# Design review: a minibinder against a gammaproteobacterial Ig-like domain

The starting design was a helical, 93-residue minibinder set against an Ig-like domain-containing protein from Gammaproteobacteria.

Target sequence: AGVSAVTATINSSTQSQNVTFIADVRTAKIADLVVIKDGSEADGSTANTLRARVTDAFGNALAGQTVSVLADNGATVASTVTTEPDGTVEISVTSQTAGVSAVTASINNSTLSRDVTFIADVRTAQIADLVVIKDGSVADGAMANMLRARVTDAFGNALAGQTVSVMAGNGATTAPTVITEPDGTLEISVTSQT

Starting design: SQLEADALTIFLIVLERELDRLARSADVAKQVRLTRNSILRFAADMPGVVASPEFREKSQEVVEAMGRKHGAYRGIFEEIFRFILEQQDKAKQ

The predicted pose of the binder on its target:
Amino acid sequence: AGVSAVTATINSSTQSQNVTFIADVRTAKIADLVVIKDGSEADGSTANTLRARVTDAFGNALAGQTVSVLADNGATVASTVTTEPDGTVEISVTSQTAGVSAVTASINNSTLSRDVTFIADVRTAQIADLVVIKDGSVADGAMANMLRARVTDAFGNALAGQTVSVMAGNGATTAPTVITEPDGTLEISVTSQT
Amino acid sequence: SQLEADALTIFLIVLERELDRLARSADVAKQVRLTRNSILRFAADMPGVVASPEFREKSQEVVEAMGRKHGAYRGIFEEIFRFILEQQDKAKQ
């Protein structure tokens, strides 16, 4: 694509004219789809980003082209984006669901997908559940009652590796801290002599 | 249009992936809600695609294929397809 000068000469007689070639929208394709930012929080507002590049069959950049976009696993993305003069466009993706979301872009039956990851948001960590799983143990300082807690962010995404402070009253004994498992749960063992 | 054809193509890709993820999910009810929400967003954005007979035909093909792949989940997949048809009916109005 671009302007070509055509010069015709016979003997010393010369004339020149410009001709213009344009990129071929009929052969539009997704030439590239790359992840630019990954690992954003699953808070519904912090974006992961990708960049798509649209060219014709010969690699000429295609500006102003509408690309269809969709994401899975609860992620949100604009349904269409339009290429800039250099043939590229940014795709911003948000989610409230921690995990992997595939982002798929398509133009002219040319389709590419890339995975992005959203992580649970430790800034909004909460005790979502605390339940007794074993009760009525003998107060011999050895037999434990057991509880299970579930730690999530504000949107219910499990939070692994989180330190939870624990205290028991009436002279009972627990570990002072417990760390959540990969599924966001932890168990609390409690013993007492009273 | 070609934009509508591209939109349908990626919807079908995403639908297949969502149903496959559902069959591997520890929390099926949550995954059903996410899948239904994805369908709702698509219907809001692409009502012309959702109203088309091709949308119904191709969505049914995906749902039936996934029901064969994950036989234990066939009933749930049929419920999701019924929801897809509800969105088509709304889009035609």

The binder's first helix lay across the target's strands, reaching from the target's Asn108 loop, over Leu70, to the loop bearing Asp72 and Asn73. The second helix touched the target's Leu70, Thr76 and Ser79. Nothing here was measured; every structure and outcome is a prediction.

Each variant was compared with the best design up to that point, called the parent sequence. Swaps always refer to the binder.

## 1. D6S

The binder's Asp6 hydrogen-bonded to the target's Ser106 and the backbone of Asn108 and Asn109, and packed against Ser106 and Ile107. D6S was expected to weaken binding. Serine kept only the Ser106 packing and the Asn108 bond, probably because a short hydroxyl cannot bridge as many partners as a carboxylate.

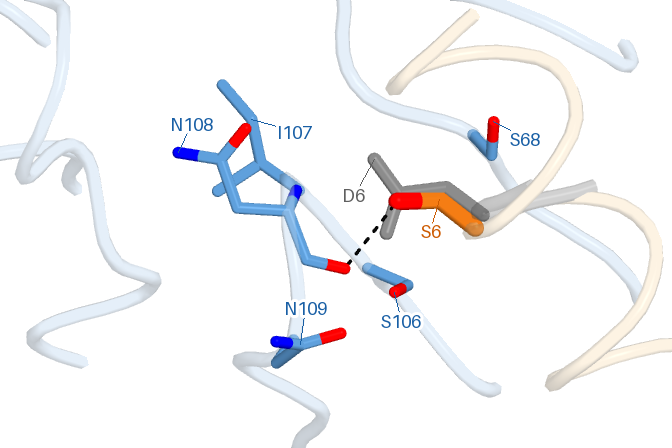
D6S beside the target's Ser106, Ile107, Asn108 and Asn109, with the old side chain gray, the new one orange and target residues blue. These views use one predicted model apiece and draw its polar contacts as dashes; the text goes by what most predictions agree on, which may be fewer bonds.

## 2. I13V + M46S

The binder's Ile13 rested on the target's Thr111, while Met46 grazed Ser79 and Thr80. For this variant, predicted affinity declined. Valine only brushed the target's Thr104 and Ser113, serine made no lasting contact, and the binder's Arg17 lost its bond to the target's Thr104. Shortening position 13 may have loosened that patch.

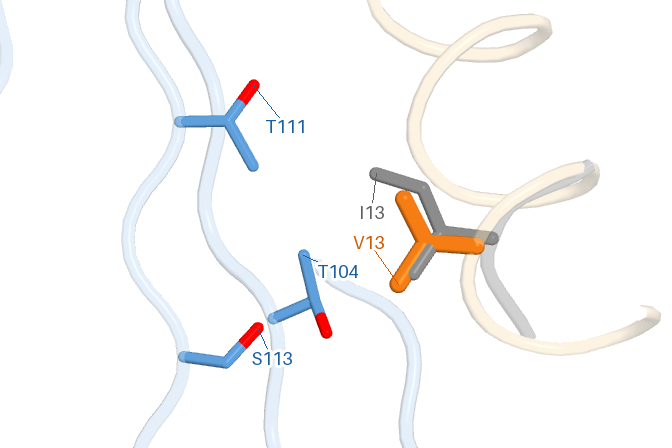
I13V near the target's Thr104, Thr111 and Ser113.

## 3. M46A

Here the binder's Met46, at the fringe of the target's Ser79 and Thr80, changed alone. The model expected binding to hold, and the parent sequence stayed. Alanine lost those contacts, so methionine apparently contributed little. That pointed toward I13V as the earlier liability, although serine at 46 might behave differently.

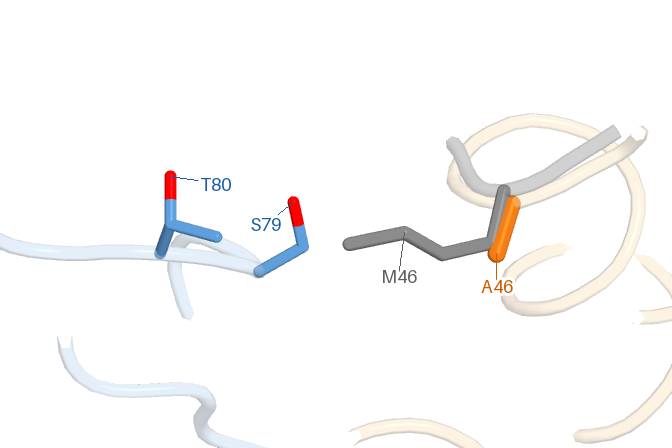
M46A near the target's Ser79 and Thr80.

## 4. K30P + F42H

The binder's Lys30 skimmed the target's Asn157, and Phe42 packed against Leu70. The predicted binding outlook was strongly negative. No reliable bound arrangement emerged. Proline could have distorted the second helix, or polar histidine could have made a poorer partner for leucine.

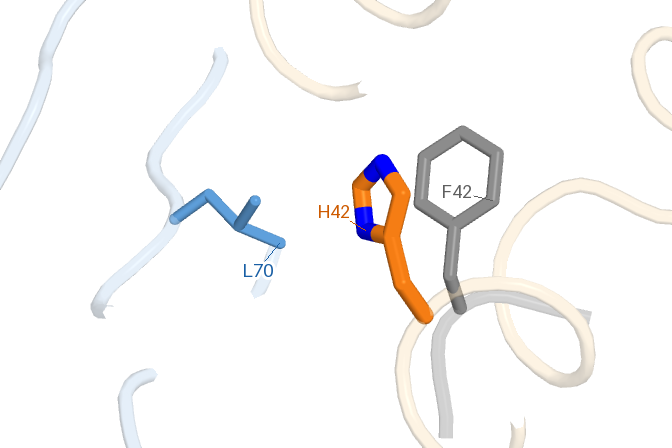
F42H beside the target's Leu70.

## 5. E18Q + R21I

The binder's Glu18 sat against the target's like-charged Asp72 and bonded to the Asn73 backbone. Arg21 formed a salt bridge with that aspartate, packed on Asn73 and bonded to the Val100 backbone. The pair was expected to improve binding and entered the parent sequence.

Glutamine kept the backbone bond and isoleucine the Asn73 packing. On the second helix, Gln31 gained a bond to the target's Asn73, and Leu34 settled on the target's Thr97. Relief of charge repulsion plausibly outweighed the lost salt bridge, though neither swap was tried alone.

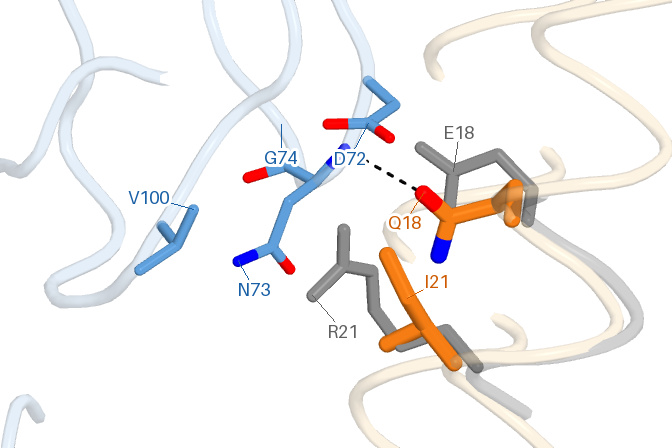
E18Q + R21I around the target's Asp72, Asn73, Gly74 and Val100.

## 6. Q31N + D45E

The binder's Gln31 hydrogen-bonded to the target's Asn73, and Asp45 lay against Ser79. For this variant, predicted affinity fell sharply, and the binder could not be placed with confidence. Both swaps preserved chemistry but altered length, suggesting that reach mattered in at least one position.

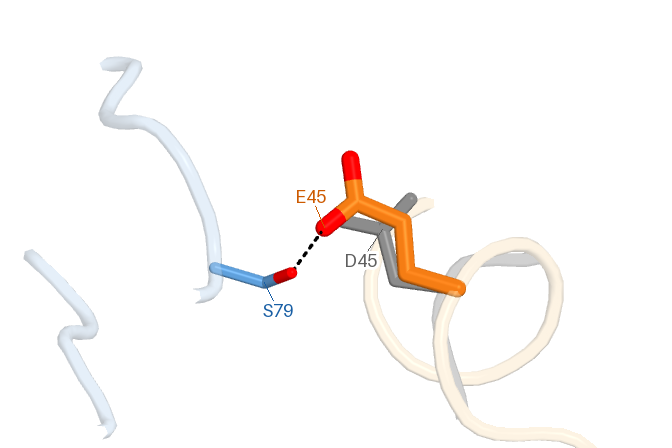
D45E beside the target's Ser79.

## 7. Q18R + I21T + K30H

The binder's Gln18 and Ile21 both engaged the target's Asn73, while Lys30 grazed Thr97 and Asn157. The model expected binding to fall steeply and found no convincing docking. Arginine might have seemed a natural partner for the target's Asp72, but its bulk, or the smaller, polar threonine, may have unsettled the fit around this loop.

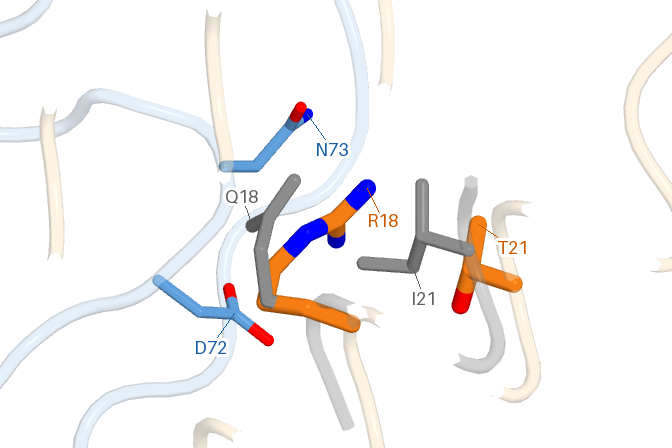
Q18R + I21T beside the target's Asp72 and Asn73.

## 8. D6F

The binder's Asp6 still held its hydrogen bonds to the target's Ser106, Asn108 and Asn109. The predicted outlook for D6F was very poor, with no dependable bound structure. Phenylalanine's ring cannot replace those bonds and probably crowded the loop. Together with D6S, this suggested a site suited to a compact carboxylate.

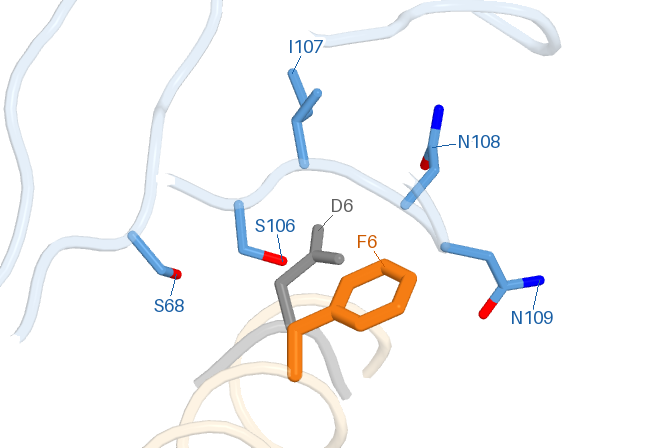
D6F beside the target's Ser106, Ile107, Asn108 and Asn109.

## 9. V14T + A91L + K92A

The binder's Val14 packed against the target's Leu70 and Asp72; Ala91 and Lys92, on the last helix, had no steady target contact. The trio was expected to improve binding and was carried forward. Threonine stayed against Asp72, while the other two remained off the interface. A hydroxyl may suit that acidic neighbor better than a methyl, but no new hydrogen bond appeared and the distant swaps may have contributed.

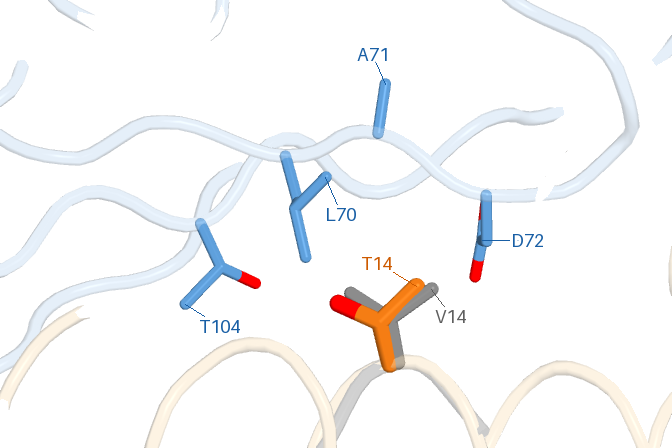
V14T among the target's Leu70, Ala71, Asp72 and Thr104.

## 10. T35I

The binder's Thr35 had no persistent contact with the target. For T35I, predicted affinity held steady, and the swap was not kept. Isoleucine also stayed clear of the target. The binder's Gln18 traded its bond to the target's Asn73 for packing on Asp72, and the binder's Phe42 slipped off the target's Leu70, with no evident net cost.

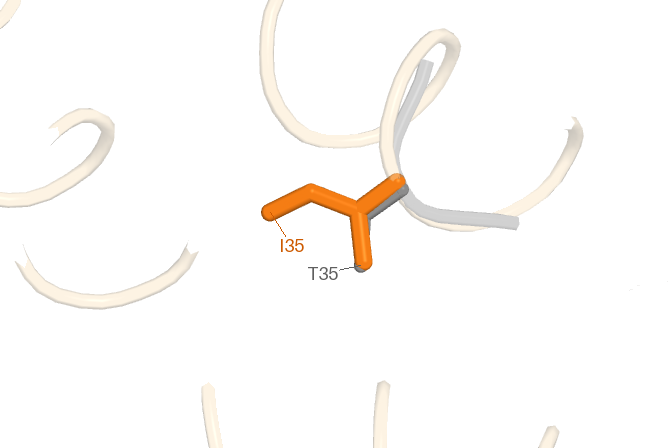
T35I, with no target residue close enough to draw.

## 11. F11L + K30R + R41I

The binder's Phe11 packed on the target's Leu70. Lys30 brushed Thr97 and Asn157, and Arg41, originally bonded to Thr76, now only skimmed Ala75. The model expected binding to drop heavily and gave no trustworthy placement. Losing an aromatic ring beside Leu70 was one possible cause, inseparable from the other swaps.

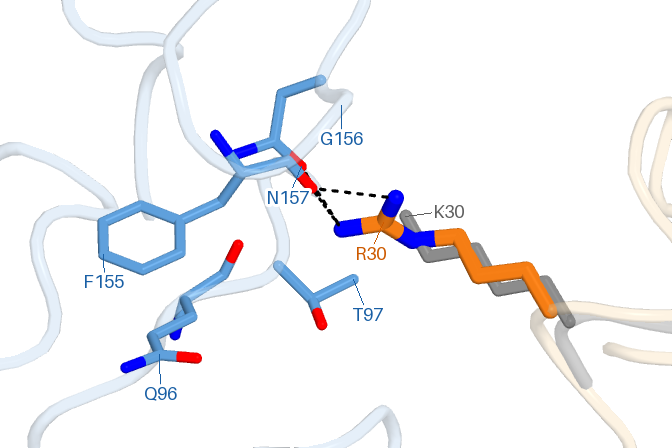
K30R near the target's Gln96, Thr97, Phe155, Gly156 and Asn157.

## 12. S38F

The binder's Ser38, on the second helix, made no steady target contact. The predicted binding outlook for S38F was positive, and it joined the parent sequence. Phenylalanine reached the target's Leu70, probably filling space that serine had left open and burying more hydrophobic surface. As a lone swap, it could be credited with the gain.

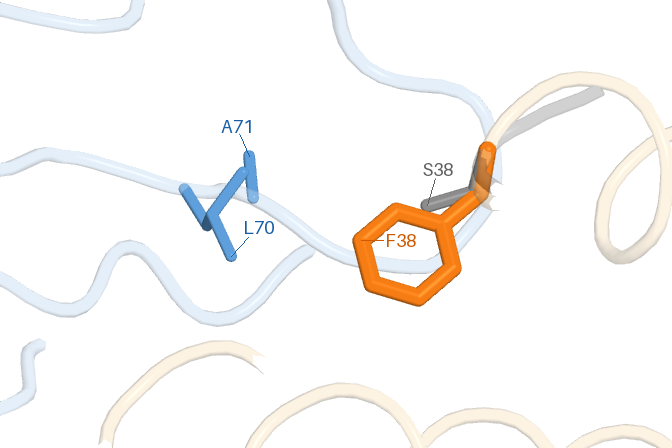
S38F beside the target's Leu70 and Ala71.

## 13. I10Y + I13V + K30Q

The binder's Ile10 nestled among the target's Ser68, Val69, Leu70 and Thr104. Ile13 lightly touched Thr104 and Thr111, and Lys30 grazed Thr97 and Asn157. These swaps were expected to weaken binding greatly, and no credible complex emerged. Tyrosine may have been too large for isoleucine's seat, although I13V was already suspect and every variant altering Lys30 had also fared badly.

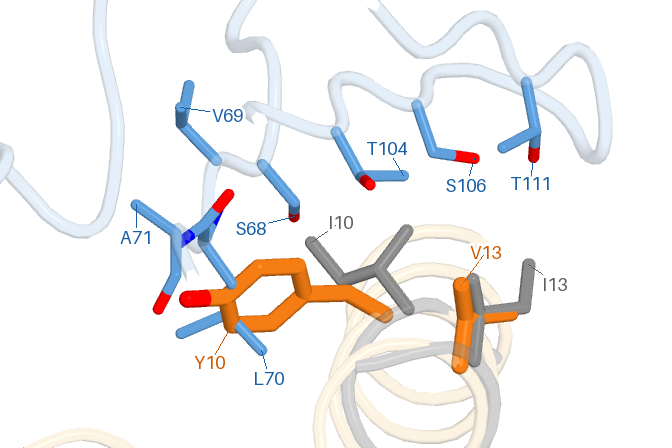
I10Y + I13V laid onto the parent's pose, near the target's Ser68, Leu70, Thr104 and Thr111.

## 14. L3Y + F11N

The binder's Leu3 skimmed the target's Thr66, Ser68 and Thr80, and Phe11 now only brushed Leu70. For this variant, predicted affinity declined steeply. Tyrosine grazed the target's Ser68 and asparagine packed on Leu70, but the binder's Gln2, Leu34 and Phe42 lost their respective holds on the target's Asn109, Thr97 and Leu70. Such scattered losses suggested shifted helices, perhaps because Phe11 had supported their packing.

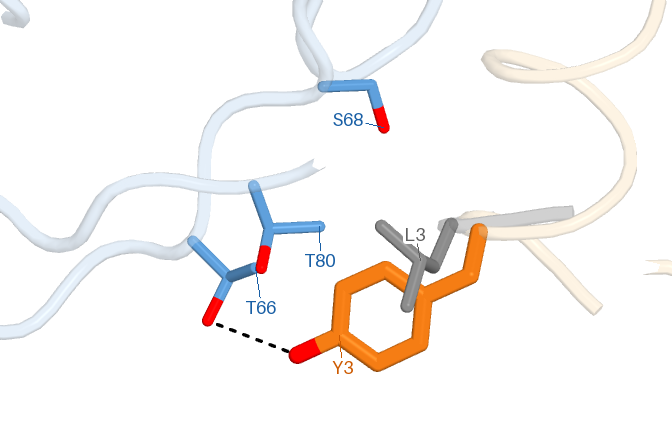
L3Y near the target's Thr66, Ser68 and Thr80.

## 15. I10H + R17E + R41K

The binder's Ile10 packed against the target's Ser68, Val69, Leu70 and Thr104. Arg17 lay on Ala102 and bonded to Thr104 and Ser113, while Arg41 grazed Ala75 and Thr76. The model expected binding to fall sharply, leaving the binder's position uncertain. Histidine may have fitted poorly, as suspected for tyrosine, and glutamate reversed the charge and shortened the reach at position 17.

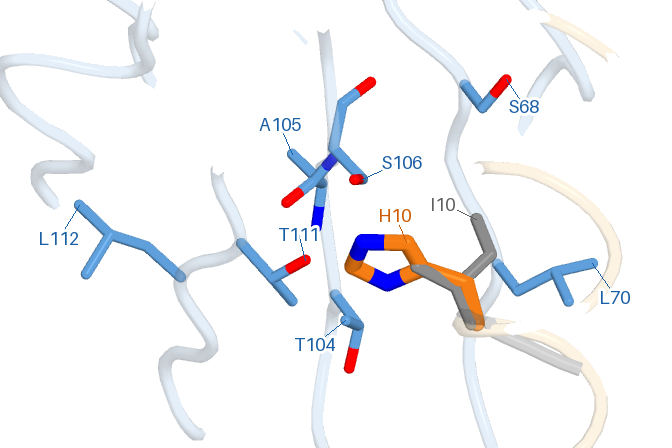
I10H laid onto the parent's pose, near the target's Ser68, Leu70, Thr104 and Ser106.

## 16. I13W + L34M + F42V

The binder's Ile13 brushed the target's Thr104 and Thr111, Leu34 packed on Gly74 and Thr97, and Phe42 met Leu70. The predicted binding outlook was negative. On the target, tryptophan reached Thr111, the new methionine lay against Asn73 and Thr97, and valine kept Leu70, which the binder's Met46 also touched. However, the binder's Arg17 again lost its Thr104 bond, hinting that resizing position 13 in either direction disturbed it.

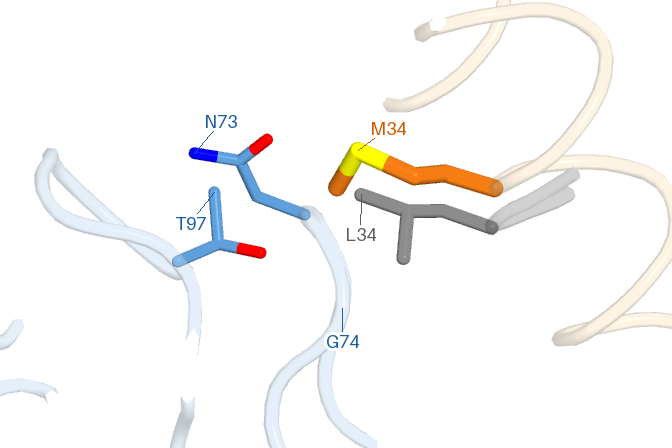
L34M near the target's Asn73, Gly74 and Thr97.

## What this target wants

The best design, variant 12, carried V14T + E18Q + R21I + S38F + A91L + K92A. Its predicted binding was far better than the start's, and its interface was modelled with confidence.

Final design: SQLEADALTIFLITLERQLDILARSADVAKQVRLTRNFILRFAADMPGVVASPEFREKSQEVVEAMGRKHGAYRGIFEEIFRFILEQQDKLAQ

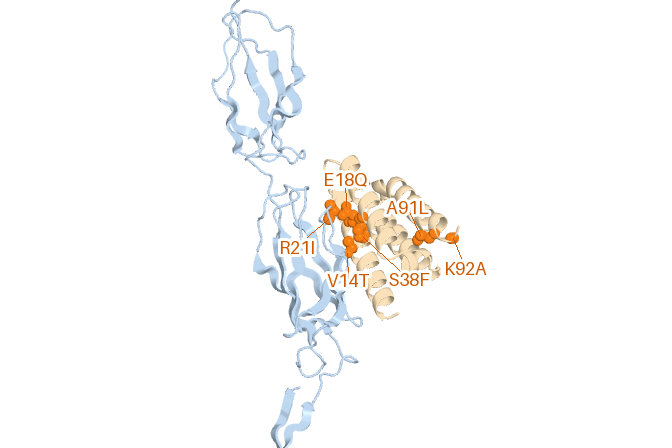
The final complex, with the target pale blue, the binder pale orange and side chains changed from the start as orange spheres.

The predictions favored hydrophobic cover over the target's Leu70, supplied by the binder's Ile10, Phe38 and Phe42, with Thr14 spanning Leu70 and Asp72. Hydrogen bonds flanked that patch: the binder's Asp6 gripped the target's Ser106 and Asn108–Asn109 backbone, and the binder's long Arg17 reached the target's Thr104 and Ser113. Around the target's Asp72 and Asn73, neutral binder residues were preferred, namely Gln18, Ile21 and Gln31, with Leu34 against the target's nearby Thr97.

The predictions argued most directly against replacing the binder's Asp6. Less certainly, because the swaps came in groups, they disfavored an acid at binder position 18, rings at 10, smaller residues at 11 or 42, resizing 13, 31 or 45, and replacing Arg17 or Lys30. The single swaps tried at 35 and 46 made little predicted difference.